Nanobody edits against a DUF3253 domain-containing protein from Algoriphagus

A loop tyrosine, able both to pack and to hydrogen-bond, stood out among the helical residues of the site on this target, a DUF3253 domain-containing protein from Algoriphagus (possibly a single domain of it). The binder was a 126-residue nanobody. All complexes were computer models, and every binding outcome was a prediction drawn from them, not a measurement.

Target sequence: MDILETAILEMCRKYQAKSFPPSEVVQSMYPVDWKYFTEEVNQKAWELYQKGVVCLTQDGKAVDKNHFPKAEFLIYKPKDSKK

Starting nanobody: QVQLVESGGGLVQPGGSLRLSCAASGSKSRDYNRGWYRQAPGKQRELVAHIIDTRGTVYADSVKGRFTISRDNAKNTVYLQMNSLKPEDTAVYYCNEKWIKIRPTGGILINLYVSWGQGTQVTVSS

This is the structural model for those sequences.
């Protein structure tokens, strides 16, 4: 498991299905230089979205899985649907 | 628990090239999250270049197009190819490695740890 995937998934656990921006992940890992790393975190979140591991939204709507988003998006992981 | 050893620094004329190496020993099996930073006298340490996981790379704006970070997984080594060197590139260059420790109880806290090498001097003499 790579470090970016680990960080995204642990942030998902922290937020318990609430949404968060990629910047919260990258700032926790690279507090001084985080702006240089934001695109790499965006690409990893996209990969996890393609695999069905996380969900991405823009303006409250699911991001189109066929088009990598050019604007900021939020990340969340739905709560386990099993009850 | 990771030891990082930088090498390849030296004195070079403006416009010249150097290749720095960062060899790791005791490294655990994980994607390389290693970077190069530099610190000139009287300045704060700054990012130069970073490898993130298996294919991500990041460069500071001041070195884009002149420096290239790369890796050799077989040697557990990361390189910094520095071309078109300028006097303002003069600094001690440090390699680091970042890694995450997850608490044994499956905790929700991310603990980012950083290991640093001891540095290698690069001097670009005008």
């Amino acid at each position: 498991m790579d470090i970016l995937e680990t960080a995204i998934l642990e942030m998902c656990r922290k937020y318990q299905a609430k949404s968060f921006p990629p910047s919260e992940v990258v700032q926790s890992m690279y507090p001084v230089d985080w702006k240089y790393f934001t695109e790499e975190v965006n690409q990893k979140a996209w990969e996890l979205y393609q695999k069905g591991v996380v969900c991405l939204t823009q303006d409250g709507k699911a991001v189109d899985k066929n088009h990598f988003p050019k604007a900021e998006f939020l990340i969340y992981k739905p709560k386990d649907s099993k009850k | 628990q990771v030891q990082l050893v930088e090498s390849g620094g030296g004195l070079v004329q403006p416009g010249g090239s150097l290749r720095l190496s960062c060899a790791a020993s005791g490294s655990k099996s994980r994607d390389y999250n290693r970077g190069w930073y530099r610190q000139a006298p009287g300045k704060q340490r700054e990012l130069v270049a970073h490898i993130i996981d298996t294919r991500g790379t990041v460069y500071a704006d001041s070195v884009k197009g002149r420096f290239t970070i790369s890796r050799d997984n077989a040697k557990n080594t990361v390189y910094l190819q520095m071309n078109s060197l300028k006097p303002e590139d003069t600094a001690v260059y440090y390699c680091n490695e970042k890694w995450i420790k997850i608490r044994p109880t499956g905790g929700i806290l991310i603990n980012l740890y950083v290991s640093w090498g001891q540095g290698t001097q690069v001097t670009v003499s005008s």

Numbering ran sequentially along each chain, without an antibody scheme. Initially, the tyrosine, target Tyr30, hydrogen-bonded to binder Asn33 in CDR1 and lay against binder Lys98 in CDR3. Isoleucines of CDR3 lined the target's first helix, while CDR2 and framework Leu47 covered target Tyr36 and Phe37. Each round edited the incumbent, the best nanobody so far, and was compared with it.

Round 1. D53V/I100L/I108F reduced predicted binding. In the incumbent, CDR2 Asp53 sat beside the like-charged target Asp2, and CDR3 Ile100 and Ile108 rested on the target's first helix, the former at Ile3, Thr6 and Ala7, the latter at Arg13. The variant could not be placed reliably, so no new contacts explained the loss.

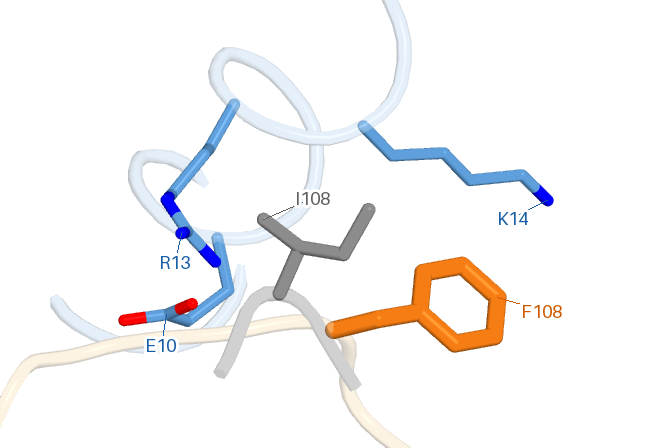
I108F is shown near target Glu10, Arg13 and Lys14, with the old side chain gray, the new one orange and target residues blue. Throughout, dashed lines are the polar contacts of just the one model drawn; some don't hold up in repeat predictions, and the text doesn't count them.

Round 2. With D31E/N33H/V58A, predicted binding fell. Binder Asp31 in CDR1 had no stable partner, but binder Asn33 had met target Ile3 and Tyr30, and CDR2 Val58 had covered target Tyr36 and Phe37. Histidine may have disturbed the hydrogen bond to the tyrosine, and alanine offered less surface, although the pose was too uncertain to confirm either effect.

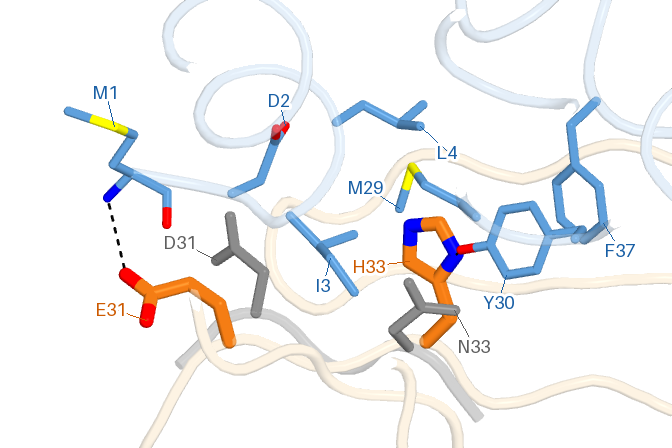
N33H and D31E are shown with target Asp2, Ile3, Tyr30 and Phe37.

Round 3. N33V/V58L/K98V also lowered predicted binding. Both binder residues touching target Tyr30 became valine, which cannot hydrogen-bond through its side chain and lacks lysine's reach, while binder Val58 was enlarged. No dependable complex emerged, and the starting design remained the incumbent.

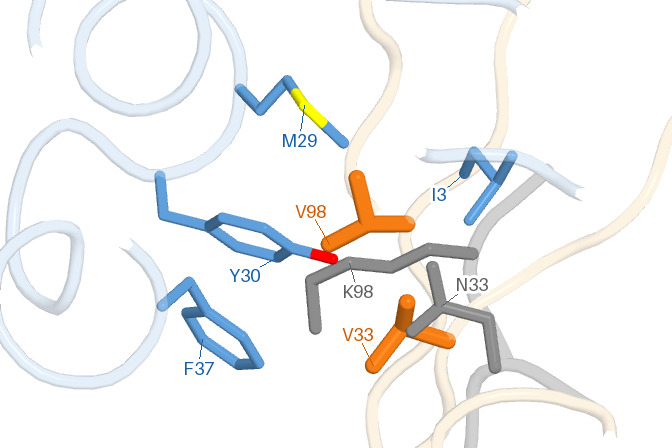
N33V and K98V appear beside target Ile3, Met29, Tyr30 and Phe37.

Round 4. W99Q/I100F/R103D, all in CDR3, greatly improved predicted binding and became the incumbent. Binder Phe100 kept the contact with target Ile3 but exchanged Thr6 and Ala7 for Met29 and Tyr30, a nonpolar patch plausibly suited to an aromatic ring. Binder Trp99 had only grazed the target, and neither Gln99 nor Asp103 engaged it steadily. Framework Tyr37 gained a hydrogen bond to target Asp33, and binder Leu109 reached target Ile3. Phe100 was the likeliest contributor, though it was not tested alone.

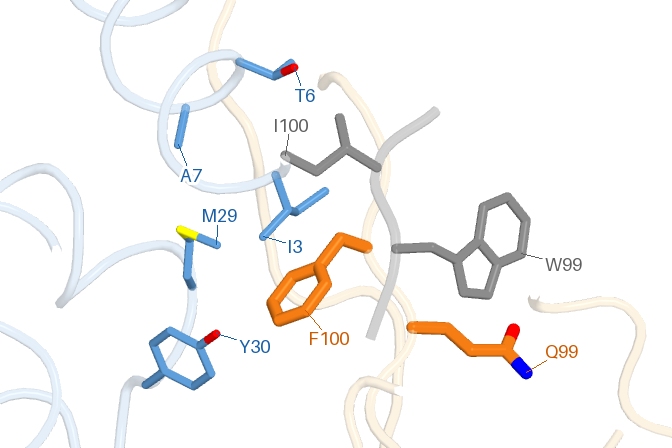
I100F and W99Q are drawn with target Ile3, Thr6, Ala7, Met29 and Tyr30.

Round 5. Predicted binding declined with D53N/I108R. Binder Asn53 removed the like-charge pairing with target Asp2 but no longer packed against target Ile3. Binder Arg108 traded isoleucine's contacts with target Met11 and Lys14 for a salt bridge to Glu10, close to the positive Arg13. The pose shifted and binder Phe100 left target Tyr30, which may have outweighed the new ion pair.

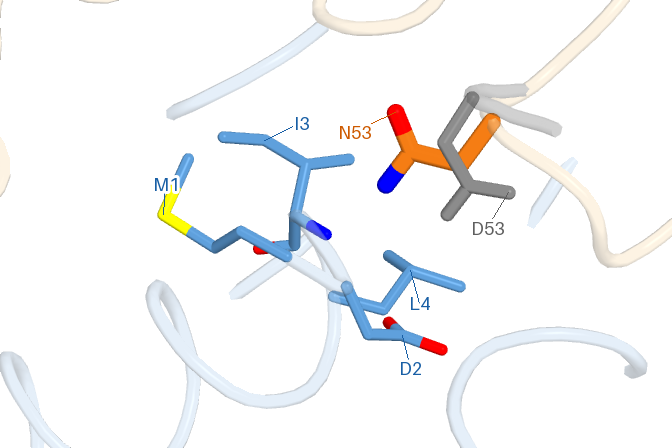
D53N is shown beside target Met1, Asp2, Ile3 and Leu4.

Round 6. D53E/N111D sharply reduced predicted binding. The longer Glu53 of the binder reached a salt bridge with target Lys44 but stayed near target Asp2. In CDR3, Asn111 had hydrogen-bonded to the backbone of target Ser28 and Met29, whereas Asp111 held no lasting contact, and binder Leu109 lost its backbone bond to target Ser28. A carboxylate, unable to donate hydrogen bonds, may have suited this stretch of backbone poorly.

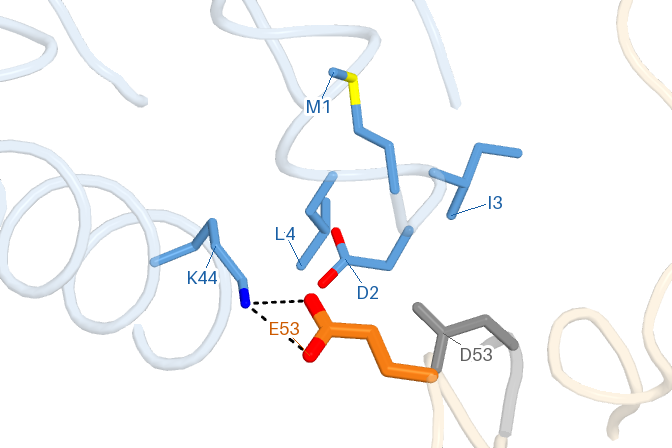
D53E is drawn with target Asp2, Ile3, Leu4 and Lys44.

Round 7. I52R/T57R/N111H left predicted binding much reduced. CDR2 Ile52 had nestled among target Leu4, Phe37 and Glu40; arginine formed salt bridges with target Asp2 and Glu40 but gave up Phe37. Binder Arg57 lost threonine's faint touch on target Glu40, and binder His111 lost the bonds to the target backbone. The added ion pairs apparently did not repay these losses.

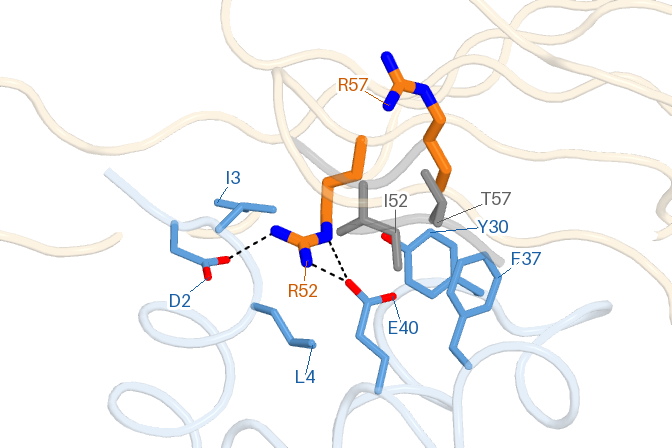
I52R and T57R are shown with target Asp2, Leu4, Phe37 and Glu40.

Round 8. I108R/N111A improved predicted binding, and both edits were carried forward. Binder Arg108 moved from isoleucine's position on target Met11 and Lys14 to lie against Ser28, which binder Ala111 only brushed. Framework Leu47 regained contact with target Phe37. Because I108R had also appeared in round 5, its effect probably depended on the accompanying edit. Alanine may have fitted where aspartate and histidine did not, but the contacts offered no clear explanation for the gain.

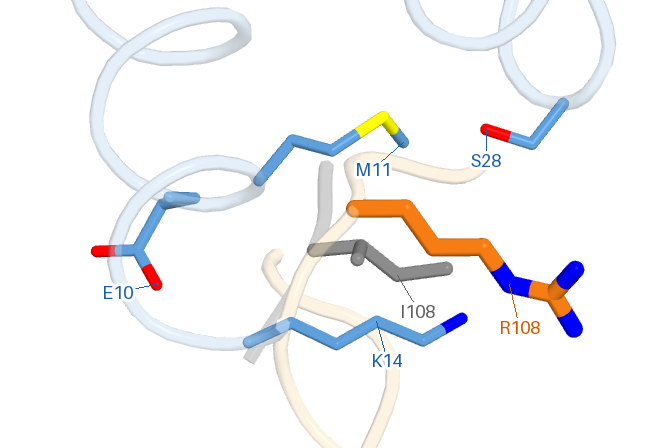
I108R appears among target Glu10, Met11, Lys14 and Ser28.

Round 9. K98L/F100P/G107P caused a large reduction in predicted binding. Binder Leu98 still touched target Tyr30, but Pro100 retained only target Ile3, abandoning Met29 and Tyr30. Binder Pro107, like the glycine before it, scarcely reached the target, and binder Leu109 lost its contacts with target Ile3 and Ser28. Removing the ring while stiffening CDR3 in two places may have unseated the loop.

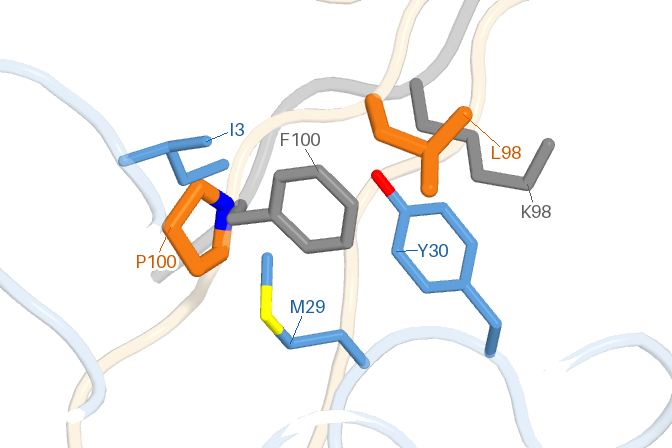
F100P and K98L are shown against target Ile3, Met29 and Tyr30.

Round 10. Under Y32W/Y59D/F100Y, predicted binding dropped steeply. CDR1 Tyr32 had made no steady contact, and CDR2 Tyr59 had only skimmed target Tyr36. Tyrosine at binder position 100 added a hydroxyl to a ring that had lain on a largely nonpolar patch. That could have been costly, but the binder's placement was unresolved and the cause remained open.

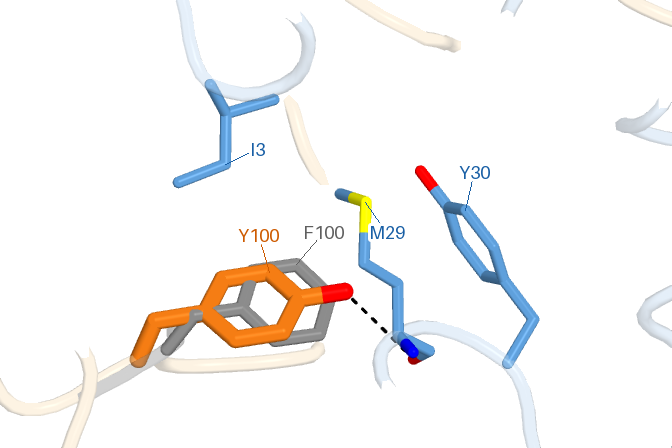
F100Y is drawn beside target Ile3, Met29 and Tyr30.

Round 11. Y59W/I102K/G107D reduced predicted binding. CDR3 Ile102 had leaned on target Glu10; lysine instead met target Thr6 and hydrogen-bonded to the backbone of Met1. Binder Asp107 made a backbone hydrogen bond with target Arg13, while binder Trp59 found no partner. Framework Leu47 came away from target Asp33 and Phe37, suggesting that the new polar contacts came at the expense of packing elsewhere.

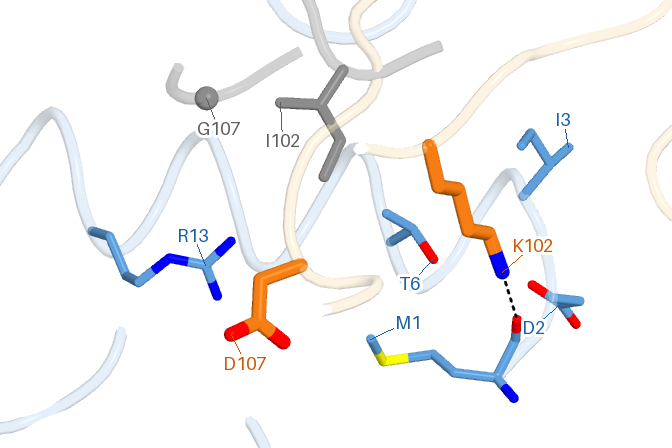
G107D and I102K are shown with target Met1, Thr6 and Arg13, the old binder laid onto the new pose.

Round 12. Predicted binding was far lower with T57A/F100L/R108L. Binder Ala57 remained as marginal at target Glu40 as threonine had been. Binder Leu100 kept target Ile3 but lost Met29 and Tyr30, as proline had, and binder Leu108 only grazed target Met11, Lys14 and Ser28. Hydrophobicity alone seemed insufficient at position 100 without the breadth of the ring.

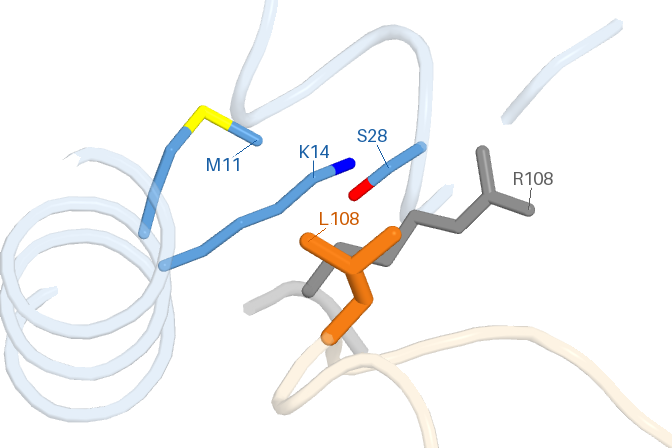
R108L is shown near target Met11, Lys14 and Ser28.

Round 13. I52P/Y59R, both in CDR2, greatly reduced predicted binding. Binder Pro52 retained target Glu40 but lost Leu4 and Phe37, and binder Arg59 lost tyrosine's light touch on target Tyr36. Proline probably left the hydrophobic site underfilled and may have distorted the backbone. Framework Tyr37 recovered its hydrogen bond to target Asp33, as it had in rounds 11 and 12, again without an overall benefit.

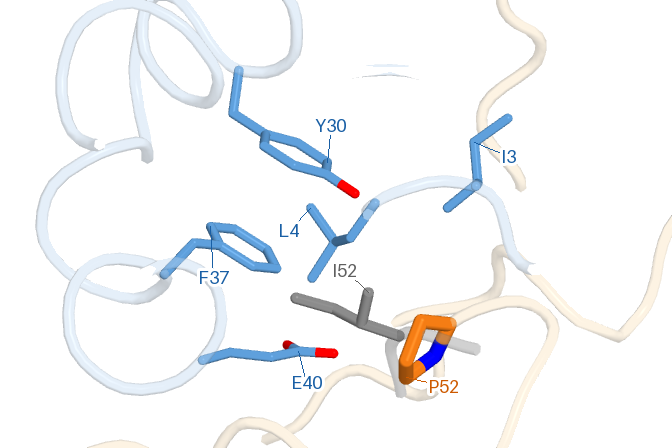
I52P is drawn with target Leu4, Tyr30, Phe37 and Glu40.

Round 14. Y32D/I102K/L109G weakened predicted binding. Binder Leu109 had covered target Ile3, Ala7 and Met29 and made a backbone bond to Ser28; glycine merely brushed target Glu10 and Arg13. Neither Asp32 nor Lys102 of the binder engaged steadily. The pose moved and binder Phe100 slipped off target Met29 and Tyr30, consistent with the leucine having helped to seat CDR3.

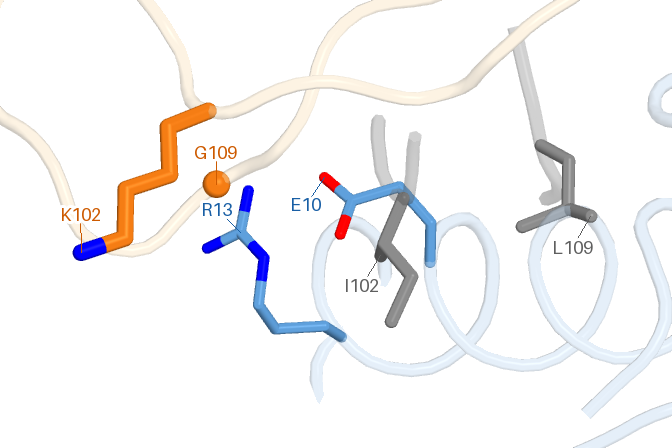
L109G and I102K appear with target Glu10 and Arg13, the old binder superimposed on the new pose.

Round 15. D31F/G107P/I110V improved predicted binding and replaced the incumbent. In CDR1, Phe31 packed against target Ile3 and Thr6, where aspartate had made no steady contact. Binder Pro107 now rested on target Arg13 and Lys14, while Val110, like isoleucine, hardly touched target Ser28. Binder Val58 traded target Tyr36 for Glu40. Broader coverage of the first helix plausibly helped, though no edit was isolated. The result also suggested that G107P had not been the main liability in round 9.

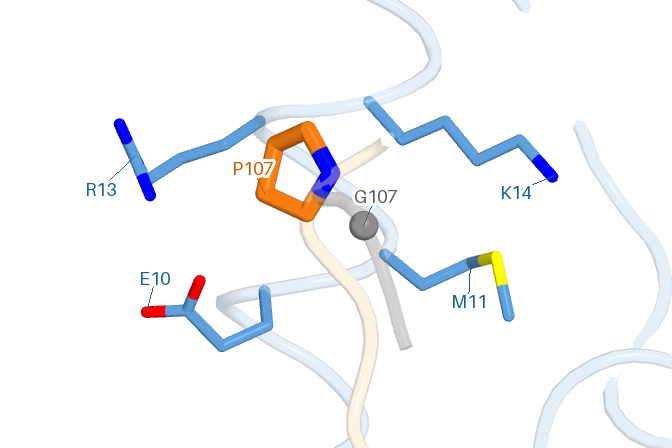
G107P is shown beside target Glu10, Met11, Arg13 and Lys14.

Round 16. D53S/V110Q reduced predicted binding substantially. Binder Ser53 shed the charge next to target Asp2 but also the packing on Ile3, and binder Gln110 had no stable partner. Contacts weakened along CDR3, where Lys98 lost target Phe37, Ile102 lost target Glu10 and Pro107 lost target Lys14. These peripheral edits may therefore have acted through loop positioning.

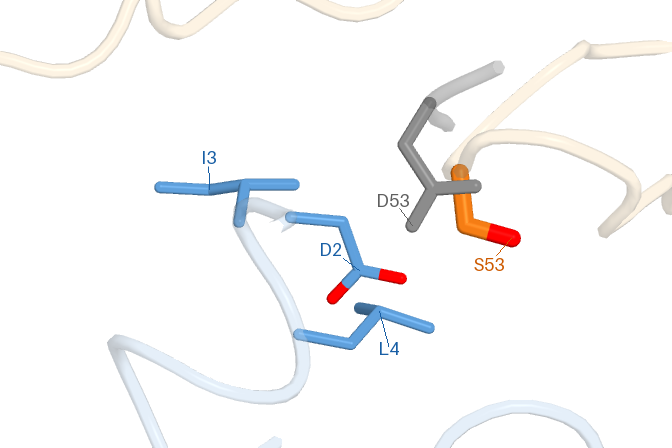
D53S is drawn next to target Asp2, Ile3 and Leu4.

Round 17. A large fall in predicted binding followed N33K/D53Y/A111S. In the incumbent, binder Asn33 hydrogen-bonded to target Tyr30, and Asp53 touched target Ile3. Binder Ala111 by then lay on target Pro31, with a backbone bond to target Ser28. Each replacement was larger and might have crowded its site, but the model gave no trustworthy arrangement in which to check this.

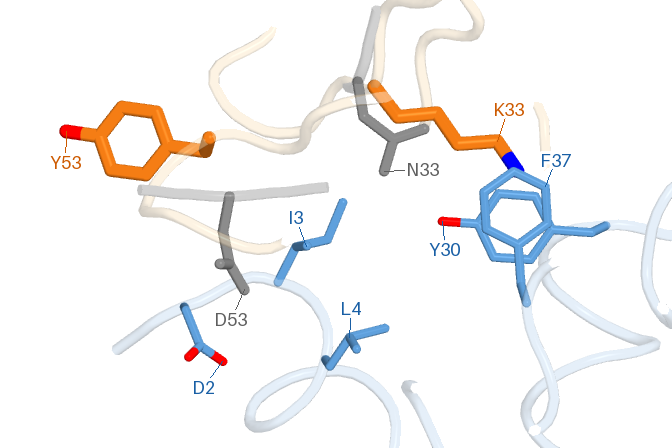
D53Y and N33K are shown with target Asp2, Ile3 and Tyr30, the variant laid onto the earlier design's pose.

Round 18. I52L/R55W markedly lowered predicted binding. Binder Leu52 met the same target residues as isoleucine had, Leu4, Phe37 and Glu40. In CDR2, Arg55 had no steady contact in the incumbent, and tryptophan only glanced off target Asp2. The contacts did not account for the loss; altered branching at position 52 or less positive charge near an acidic surface were possible causes.

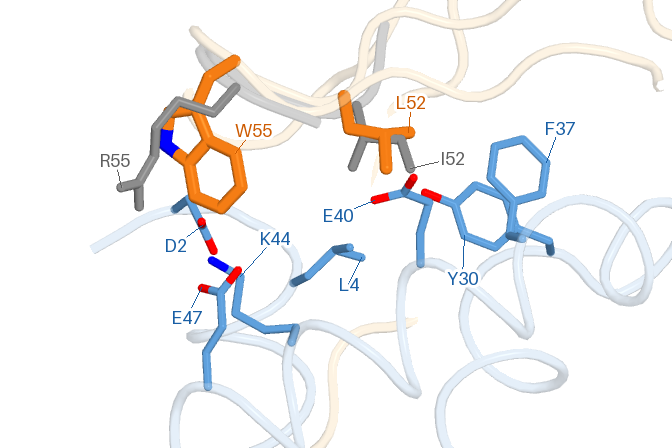
I52L and R55W appear with target Asp2, Leu4, Phe37, Glu40 and Glu47.

Round 19. With F31I/D53K, predicted binding was greatly reduced. Binder Ile31 barely reached target Ile3 and lost Thr6, suggesting that the larger ring had covered this surface better. Binder Lys53, although opposite in charge to target Asp2, formed no stable contact. Binder Lys98 also lost its salt bridge to target Asp33.

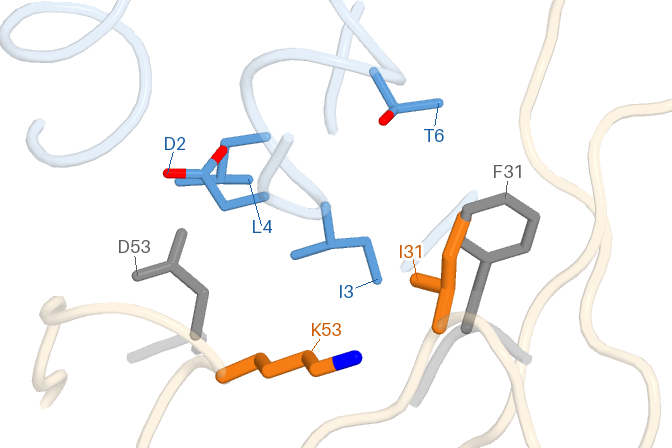
F31I and D53K are shown with target Asp2, Ile3, Leu4 and Thr6.

The best design overall came from round 15 and carried D31F/W99Q/I100F/R103D/G107P/I108R/I110V/N111A. Its predicted binding was greatly improved over the start, and its interface was modelled with confidence.

Final nanobody: QVQLVESGGGLVQPGGSLRLSCAASGSKSRFYNRGWYRQAPGKQRELVAHIIDTRGTVYADSVKGRFTISRDNAKNTVYLQMNSLKPEDTAVYYCNEKQFKIDPTGPRLVALYVSWGQGTQVTVSS

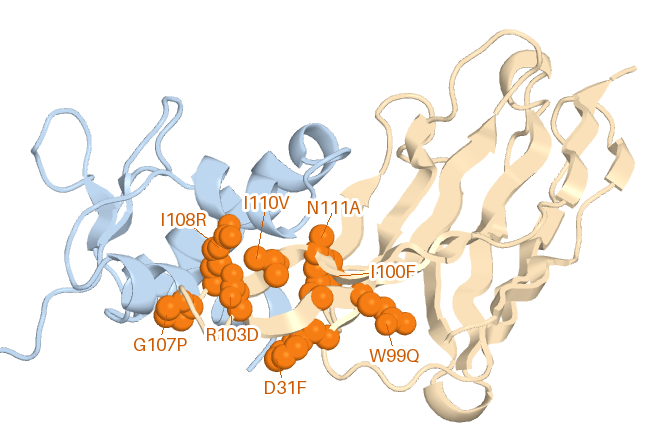
The final complex is shown with the target pale blue, the binder pale orange and the side chains that differ from the start as orange spheres.

The predictions favored close nonpolar coverage of target Ile3, Met29 and Tyr30, although edits were always combined and individual preferences remained inferences. Binder Phe100 and Leu109 supplied this coverage, with Phe31 extending it to target Thr6. Binder Ile52, supported by Leu47, His50 and Val58, covered the adjoining target surface around Leu4, Phe37 and Glu40. Along the target's first helix, the favored binder residues were Ile102 at Glu10 and Pro107 at Arg13 and Lys14.

The favored polar contacts joined binder Asn33 to target Tyr30, binder Lys98 and Tyr37 to target Asp33, and binder Arg108 and the backbone of a small Ala111 to target Ser28. Binder Asp53 was best retained despite the neighboring target Asp2, since every variant replacing it fared worse. The predictions argued against aliphatic replacements for either phenylalanine, a hydroxyl on the ring at binder position 100, glycine at 109, larger polar residues at 111, and salt bridges gained at the cost of packing.